Biochemist: Which surface does this 91-residue minibinder cover on its target, an archaeal histidine kinase?

The target sequence is: MASRDEIADLLRLDDERFRARFPSVLDADEYDAGRATRLADGEPAPDDDFGDFDDLDNDRGGIGGRERALIRRIRVLDGSPLGITLTGPAYADNPLVYADRTFRELTGYALDELRGHNLRLLQGEATESEPVATLAAALSAWNRATVTLTNYRADGTTFRNRVSIVPVTDDGGTVVNWIGLQRAVE

The starting binder is: SKEREKEKRMREAYRELQKLYRKAKAEPKPDPKKVAKALGKIVQKELSIFSKEERREILRELVEKFAKFLGFSQEQREKMEKRGEKELKKL

Predicted structure:
């Protein structure tokens, strides 16, 4: 199984390099072959491939081409056990742009309940202060981090979330987005 | 609109802050006064659309964050605040 760092580094590649590299990094159960093929062919993504993604698309100009391309690559990995999120812009308190199916199932939140919110919405009274401070320090320093912390699902139950955060840059090298990789652990 | 312009200014300031952090972090012994001067210049130049009081508060927060990231003492942080505020007063 590919490491979280390897998965995040793949997602940060452009579509062409992502397509060339993922077979040497990912196991067959970590990606959707149909979506991977469409990236390699350079075909415009049909709307039916992005059912939940269509709900993200708004005429207010909130999601740019870079973010859409990132979401397409995230959706290739939709068969993996990791929940994957994209947030940004970082300067606007990292509102959620996209959460994959694994993350939505893990947390019990629908995409429209998550979109626009900072993922601290998963935190609550049982959430430990030390891992939260570690995440905050990493976000402020634009560095990767992995912590395990107690999060709350939509129904109020708790789970132990092993969370990795990874910064994503725009063409000018500025961190503007973050990828989150999450999995329930004990 | 004014909201759109503030957002653009925040994005540009954020870009410059990241460059400053990366440069200072790569140095074996970053200079607190040099960092503070740069912070003040970024705030004054990129965030002039904000009020003087807002810029002072933003600068104070940035000095605190950078001092923590770079391992500066509380005494150095206080000198950084004074140095950065000097930049905000320039025309």
């Amino acid at each position: 199984m590919a490491s979280r760092d390897e998965i995040a580094d793949l997602l940060r590649l452009d579509d062409e390099r992502f397509r060339a590299r993922f077979p040497s990094v990912l196991d067959a159960d970590e990606y959707d072959a149909g979506r991977a093929t469409r990236l390699a062919d350079g075909e415009p993504a049909p709307d039916d491939d992005f059912g939940d993604f269509d709900d993200l698309d708004n005429d207010r100009g909130g999601i740019g081409g870079r973010e859409r391309a990132l979401i397409r690559r995230i959706r290739v990995l939709d068969g993996s056990p990791l929940g994957i999120t994209l947030t940004g812009p970082a300067y606007a308190d990292n509102p959620l742009v996209y959460a994959d199916r694994t993350f939505r199932e893990l947390t019990g939140y629908a995409l429209d309940e998550l979109r626009g919110h900072n993922l601290r919405l998963l935190q609550g009274e049982a959430t430990e202060s030390e891992p939260v401070a570690t995440l905050a320090a990493a976000l402020s320093a634009w560095n990767r981090a992995t912590v395990t912390l107690t999060n709350y699902r939509a129904d109020g139950t708790t789970f132990r979330n092993r969370v990795s955060i990874v910064p994503v840059t725009d063409d000018g090298g500025t961190v503007v987005n973050w990828i989150g990789l999450q999995r329930a652990v004990e | 609109s004014k909201e759109r312009e503030k957002e653009k200014r925040m994005r540009e300031a954020y870009r410059e802050l990241q460059k400053l952090y990366r440069k200072a972090k790569a140095e074996p012994k970053p200079d607190p006064k040099k960092v503070a001067k740069a912070l003040g210049k970024i705030v004054q130049k990129e965030l002039s659309i904000f009020s003087k009081e807002e810029r002072r508060e933003i600068l104070r927060e940035l000095v605190e964050k950078f001092a923590k990231f770079l391992g500066f003492s509380q005494e150095q942080r206080e000198k950084m605040e004074k140095r950065g505020e000097k930049e905000l007063k320039k025309l």

Structural biologist: It covers a patch formed by the target's helical S140 and A141 and its loop residues A90, Y91, W142, T174 and V175. Binder helix 1 supplies R11, Y14, R15, Q18 and Y21, and helix 3 adds F69. None of these binders has been made or tested, so all structures and binding outcomes here are computed predictions.

Biochemist: What happens with E7Y+Y21V, both in helix 1?

Structural biologist: That candidate is predicted to bind far worse than the start. Binder Y21 originally rests against target A141 and W142, while E7 only grazes target Y91. The variant cannot be placed reliably, so its contacts are unknown. Valine may be too short to replace the ring, though either edit could be responsible. The start remains the running best.

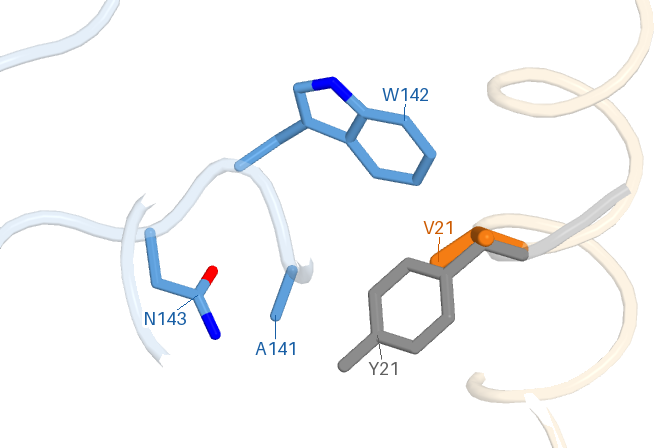
Y21V laid onto the earlier design's pose near target A141, W142 and N143, with the old side chain gray, the new one orange and target residues blue. The close-ups each come from a single predicted structure, whose polar contacts are dashed; the discussion ignores those that don't recur across predictions.

Biochemist: And Y14D, on the same helix?

Structural biologist: The modelled interaction gets stronger, and this becomes the running best. The tyrosine touches target A90, Y91 and W142 and hydrogen-bonds to W142, whereas aspartate touches only Y91. However, binder E7 and M10 now settle against Y91, with E7 also forming a hydrogen bond to it. Removing the bulky ring may let the helix sit more comfortably against that loop.

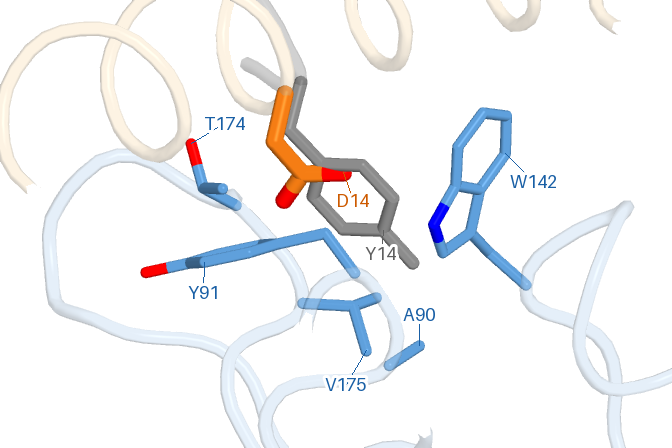
Y14D beside target A90, Y91 and W142.

Biochemist: With D14 in place, how does Q18K+F69M fare?

Structural biologist: It is a much poorer predicted binder, with no dependable binding arrangement. Binder Q18 normally lies against target W142, T174 and V175 and hydrogen-bonds to the V175 backbone, while F69 covers target S140 and A141. A charged lysine probably fits the neutral amide's site badly, but its effect cannot be separated from the methionine's.

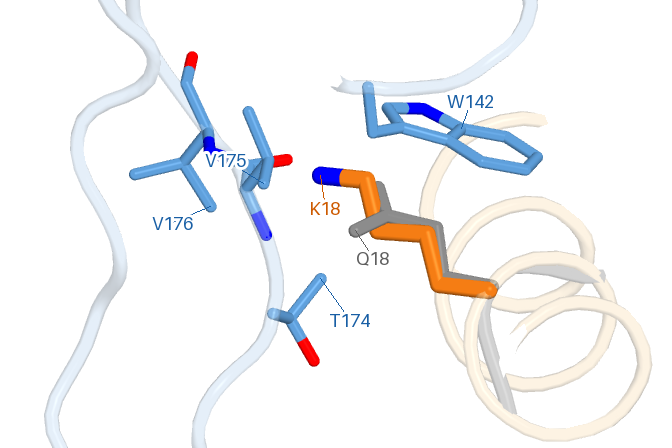
Q18K laid onto the earlier design's pose, with target W142, T174 and V175.

Biochemist: What about L47F+F69I?

Structural biologist: This candidate is predicted to bind more tightly, so both edits carry forward. Isoleucine keeps the contacts with target S140 and A141, and binder K65, a turn away on helix 3, gains contact with target W142. A compact, branched side chain may suit those small target residues. Binder position 47, in a loop, makes no lasting target contact either way, though an indirect contribution is possible.

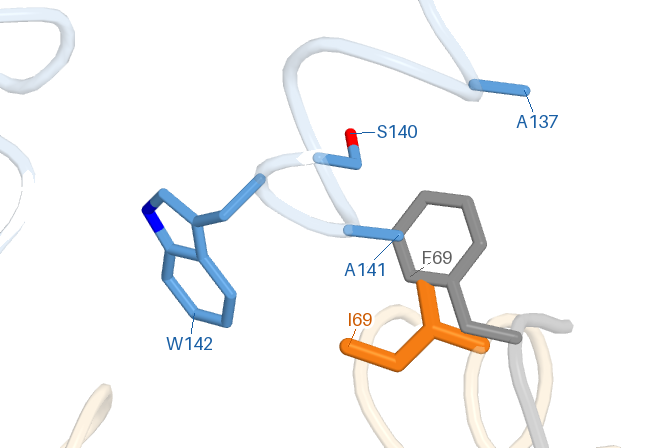
F69I with target S140, A141 and W142.

Biochemist: How does R56K+I69L compare?

Structural biologist: Predicted binding is about the same, and the running best stays. Leucine holds on to target A141 but not S140, which suggests that a similar hydrophobic side chain can serve here. At binder position 56, also in helix 3, neither arginine nor lysine consistently reaches the target.

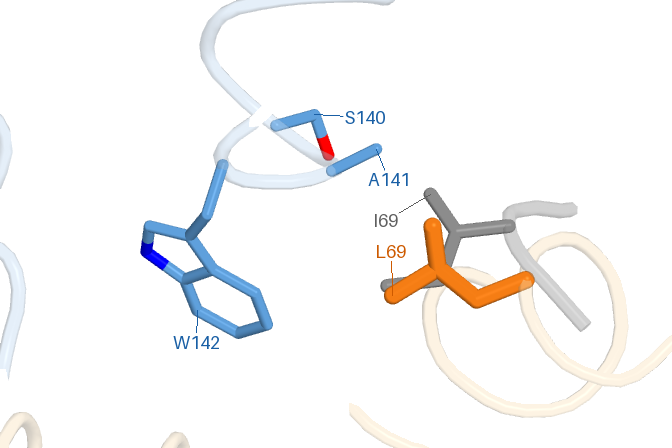
I69L alongside target S140, A141 and W142.

Biochemist: And the pair R15N+I69S?

Structural biologist: The modelled interaction gets much weaker. Serine only skims target S140 and A141, where isoleucine sits snugly. In helix 1, asparagine replaces arginine's packing against target T174 with a hydrogen bond, and binder E7 loses its bond to target Y91. Reduced nonpolar contact is a plausible cause, and both edits could contribute.

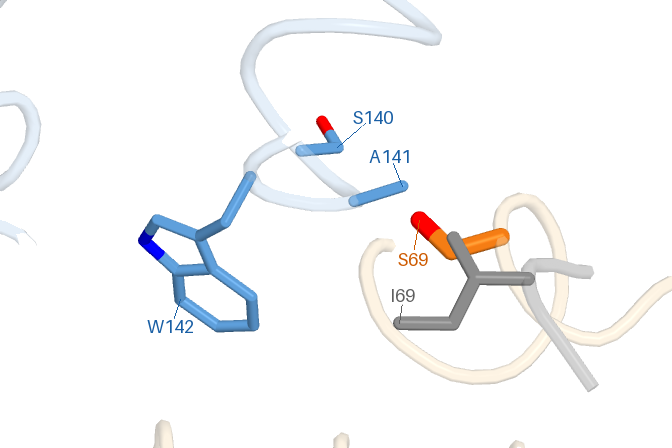
I69S near target S140, A141 and W142.

Biochemist: What does K23R+I69H do?

Structural biologist: It is predicted to bind more weakly. Histidine still touches target A141 and hydrogen-bonds to S140, but binder K65 loses contact with target W142. The new bond may not repay the cost of replacing isoleucine with a polar ring. Binder position 23 has no persistent target contact before or after, making it the less likely cause.

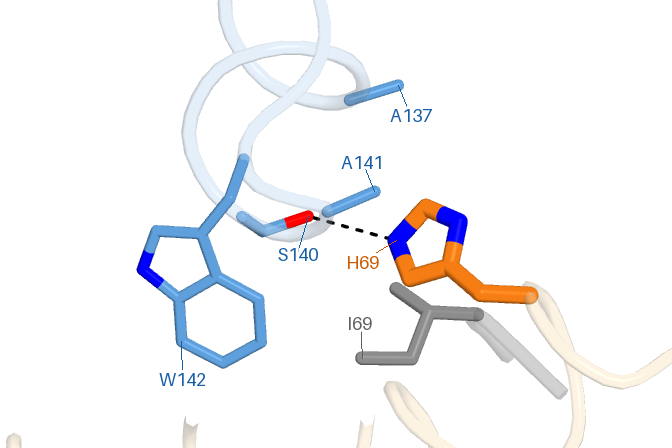
I69H with target A137, S140, A141 and W142.

Biochemist: Where does D14P+K65E land?

Structural biologist: It is predicted to bind far worse, and its position on the target is uncertain. Beforehand, binder D14 meets target Y91, and K65 meets target S140 and W142. Proline lacks the backbone hydrogen that helix 1 needs and could distort it, while glutamate shortens the side chain at 65 and reverses its charge. Either might disrupt the interface.

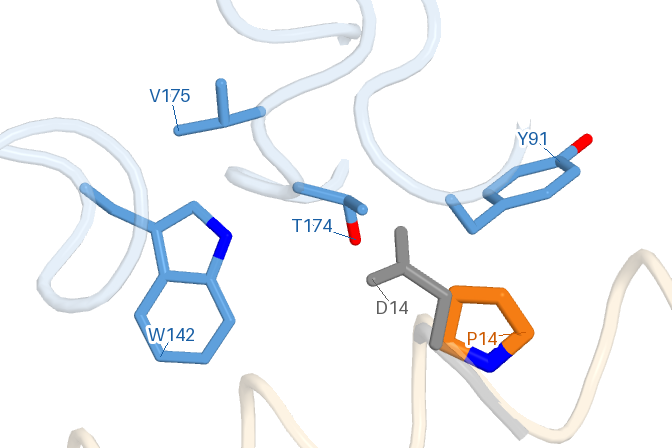
D14P laid onto the earlier design's pose, with target Y91, W142, T174 and V175.

Biochemist: How about K33A+K65R?

Structural biologist: That is a better predicted binder and the new running best. Arginine preserves lysine's contacts with target S140 and W142 and adds a hydrogen bond to the S140 backbone. Its flat guanidinium group is well suited to donating such bonds and lying beside aromatic rings. Binder position 33 in helix 2 engages the target in neither form, so arginine is the likelier contributor, although no candidate isolates it.

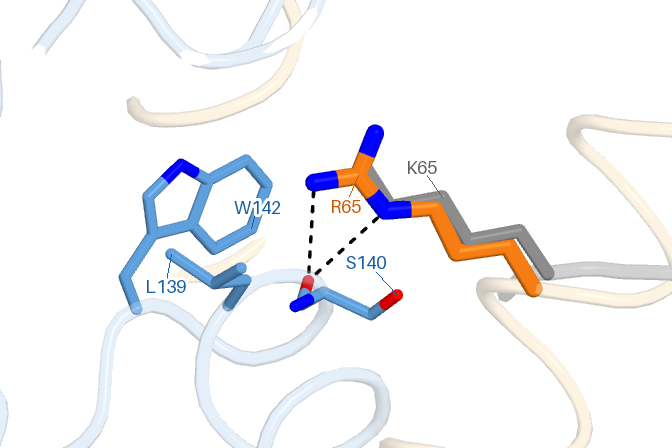
K65R beside target L139, S140 and W142.

Biochemist: Back on helix 1, what comes of R11K+L17I?

Structural biologist: The modelled interaction is essentially unchanged, and neither edit is kept. Lysine lies against target Y91 as arginine does, and isoleucine meets target W142 more fully than leucine. Binder R22 gains a hydrogen bond to the target's G172 backbone and contact with G173, but binder R15 and I69 lose their packing against target T174 and S140, respectively. The gains and losses may cancel.

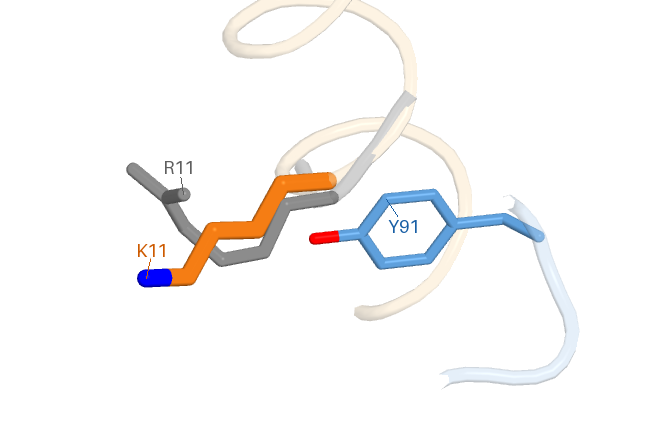
R11K next to target Y91.

Biochemist: What is the prediction for R22L+F66L?

Structural biologist: This candidate is predicted to bind much more weakly. Binder R22 in helix 1 hydrogen-bonds to the target's G173 backbone, and F66 in helix 3 brushes target W142; neither leucine maintains a contact. Binder L17 gains contact with W142, while I69 slips off target S140. Losing the backbone bond may matter, as may losing a ring that could support the binder's fold.

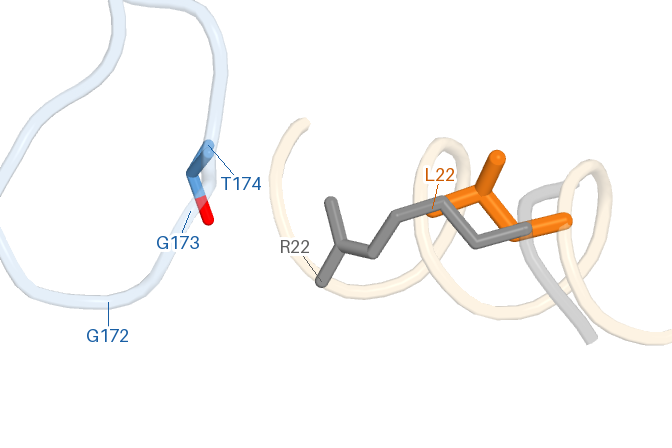
R22L with target G172, G173 and T174.

Biochemist: And L17F alone?

Structural biologist: It is predicted to bind about as well, so the running best keeps leucine. Both side chains make only glancing contact with target W142. Putting an aromatic ring near a tryptophan evidently does not ensure that they stack.

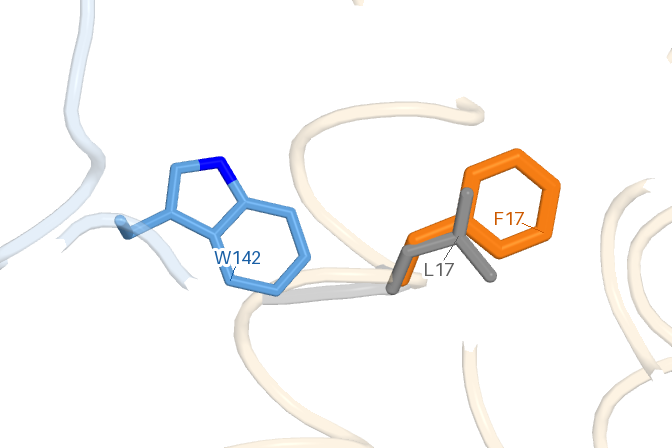
L17F near target W142.

Biochemist: How does E7V+I69D turn out?

Structural biologist: It is a far poorer predicted binder, without a trustworthy placement. In the running best, E7 only brushes target Y91, whereas I69 sits against target S140 and A141. Burying aspartate there would strip water from a charge with no obvious partner. That is my main suspicion, though the valine may contribute.

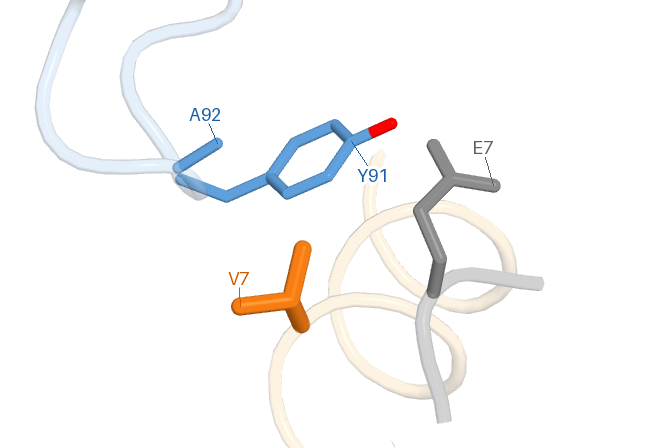
E7V laid onto the earlier design's pose, with target Y91 and A92.

Biochemist: What follows from R22K+R65L?

Structural biologist: The modelled interaction becomes far weaker. Lysine retains the hydrogen bond to the target's G173 backbone. Leucine at 65 still touches target S140 but gives up both the bond to its backbone and the contact with target W142. This points toward position 65, where leucine has neither arginine's reach nor its hydrogen-bond donors.

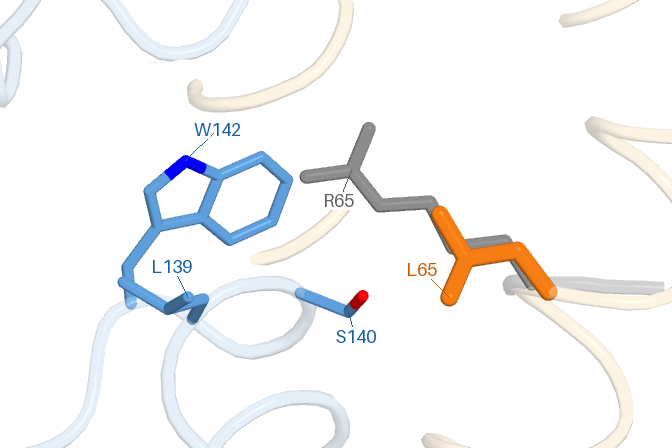
R65L alongside target L139, S140 and W142.

Biochemist: And E7M+R11L?

Structural biologist: That candidate is predicted to bind worse. Methionine makes fuller contact with target Y91 than glutamate does, leucine keeps arginine's contact with that ring, and binder Y21 gains contact with target A141. These contacts do not explain the decline.

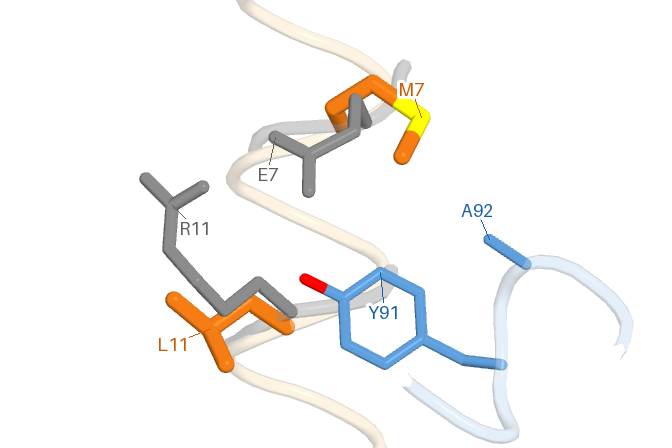
E7M+R11L beside target Y91 and A92.

Biochemist: What about R11I+R65H?

Structural biologist: It is predicted to bind much worse. Isoleucine still meets target Y91. Histidine keeps the contact and backbone bond with target S140 but no longer reaches W142. Binder R15 also loses its salt bridge to target D170 and its contact with T174, and binder I69 loses S140. The backbone bond alone seems insufficient, though either edit could cause the wider losses.

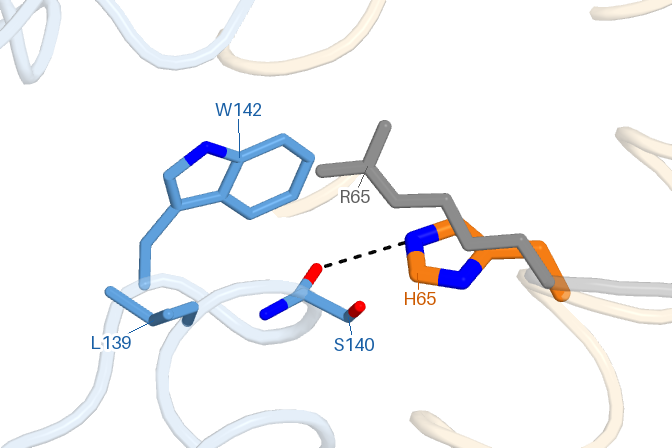
R65H with target L139, S140 and W142.

Biochemist: How does R4K+G84L do?

Structural biologist: Predicted binding hardly moves, and the running best stands. Binder R4 in helix 1 grazes target D59, and lysine lets that contact go. Position 84 in binder helix 4 has no regular target contact as glycine or leucine. Both positions appear peripheral to the interface.

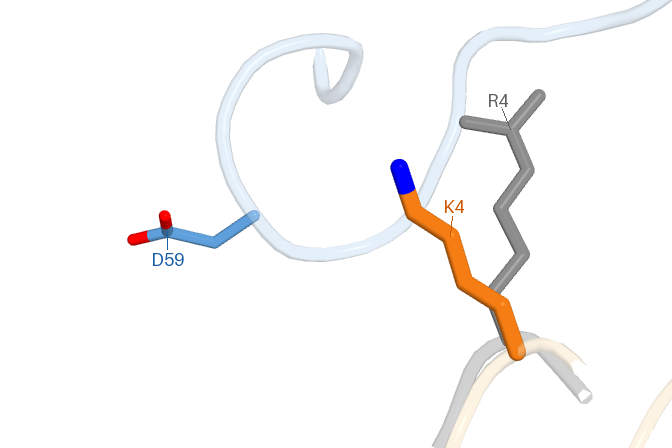
R4K near target D59.

Biochemist: And Q18L by itself?

Structural biologist: The modelled interaction gets far weaker, and no reliable bound arrangement emerges. Glutamine fits among target W142, T174 and V175 while hydrogen-bonding to the V175 backbone. Leucine has similar bulk but a different shape, and its side chain cannot form that bond. Here the loss belongs to one edit, which suggests that the amide is important.

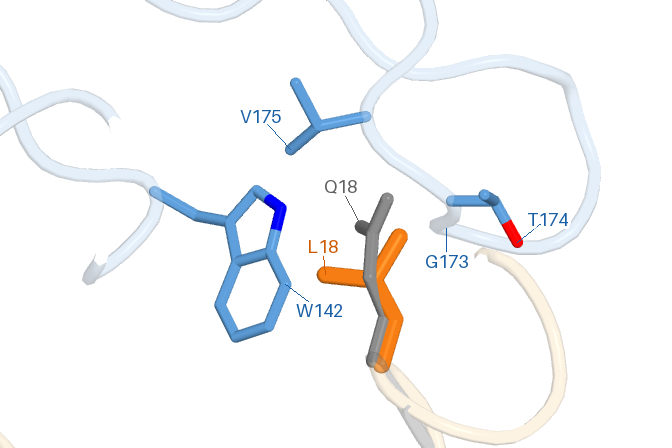
Q18L laid onto the earlier design's pose, with target W142, T174 and V175.

Biochemist: Which design is best overall?

Structural biologist: The one carrying Y14D+K33A+L47F+K65R+F69I. It is predicted to bind far better than the start, and its interface is modelled with confidence.

Its sequence is: SKEREKEKRMREADRELQKLYRKAKAEPKPDPAKVAKALGKIVQKEFSIFSKEERREILRELVERFAKILGFSQEQREKMEKRGEKELKKL

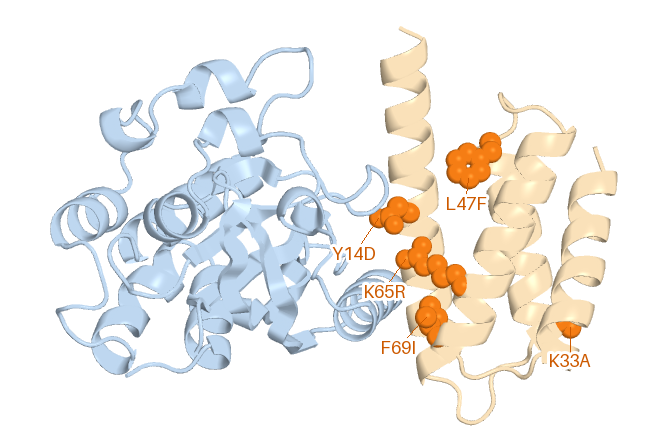
The whole final complex, with the target pale blue, the binder pale orange and side chains that differ from the start as orange spheres.

Biochemist: So what does this target want from a binder?

Structural biologist: The predictions favor side chains that hydrogen-bond to its backbone: binder Q18 to target V175, R65 to target S140, and R22 to target G173. The case for glutamine at 18 is clearest, since the evidence at 22 and 65 comes from paired edits. Binder Q18, Y21 and R65 also gather around target W142, while binder R15 pairs with target D170 and leans on T174.

Against target S140 and A141, they favor an aliphatic side chain at binder position 69, either isoleucine or leucine. Beside target Y91, they prefer a small aspartate to tyrosine at binder position 14, with M10 and R11 sharing that surface.

They argue against leucine at binder position 18. With the caution that paired edits require, they also disfavor lysine there, polar or charged residues at 69, shorter side chains at 21 and 65, leucine at 22, proline at 14, and hydrophobic replacements at 7 and 11.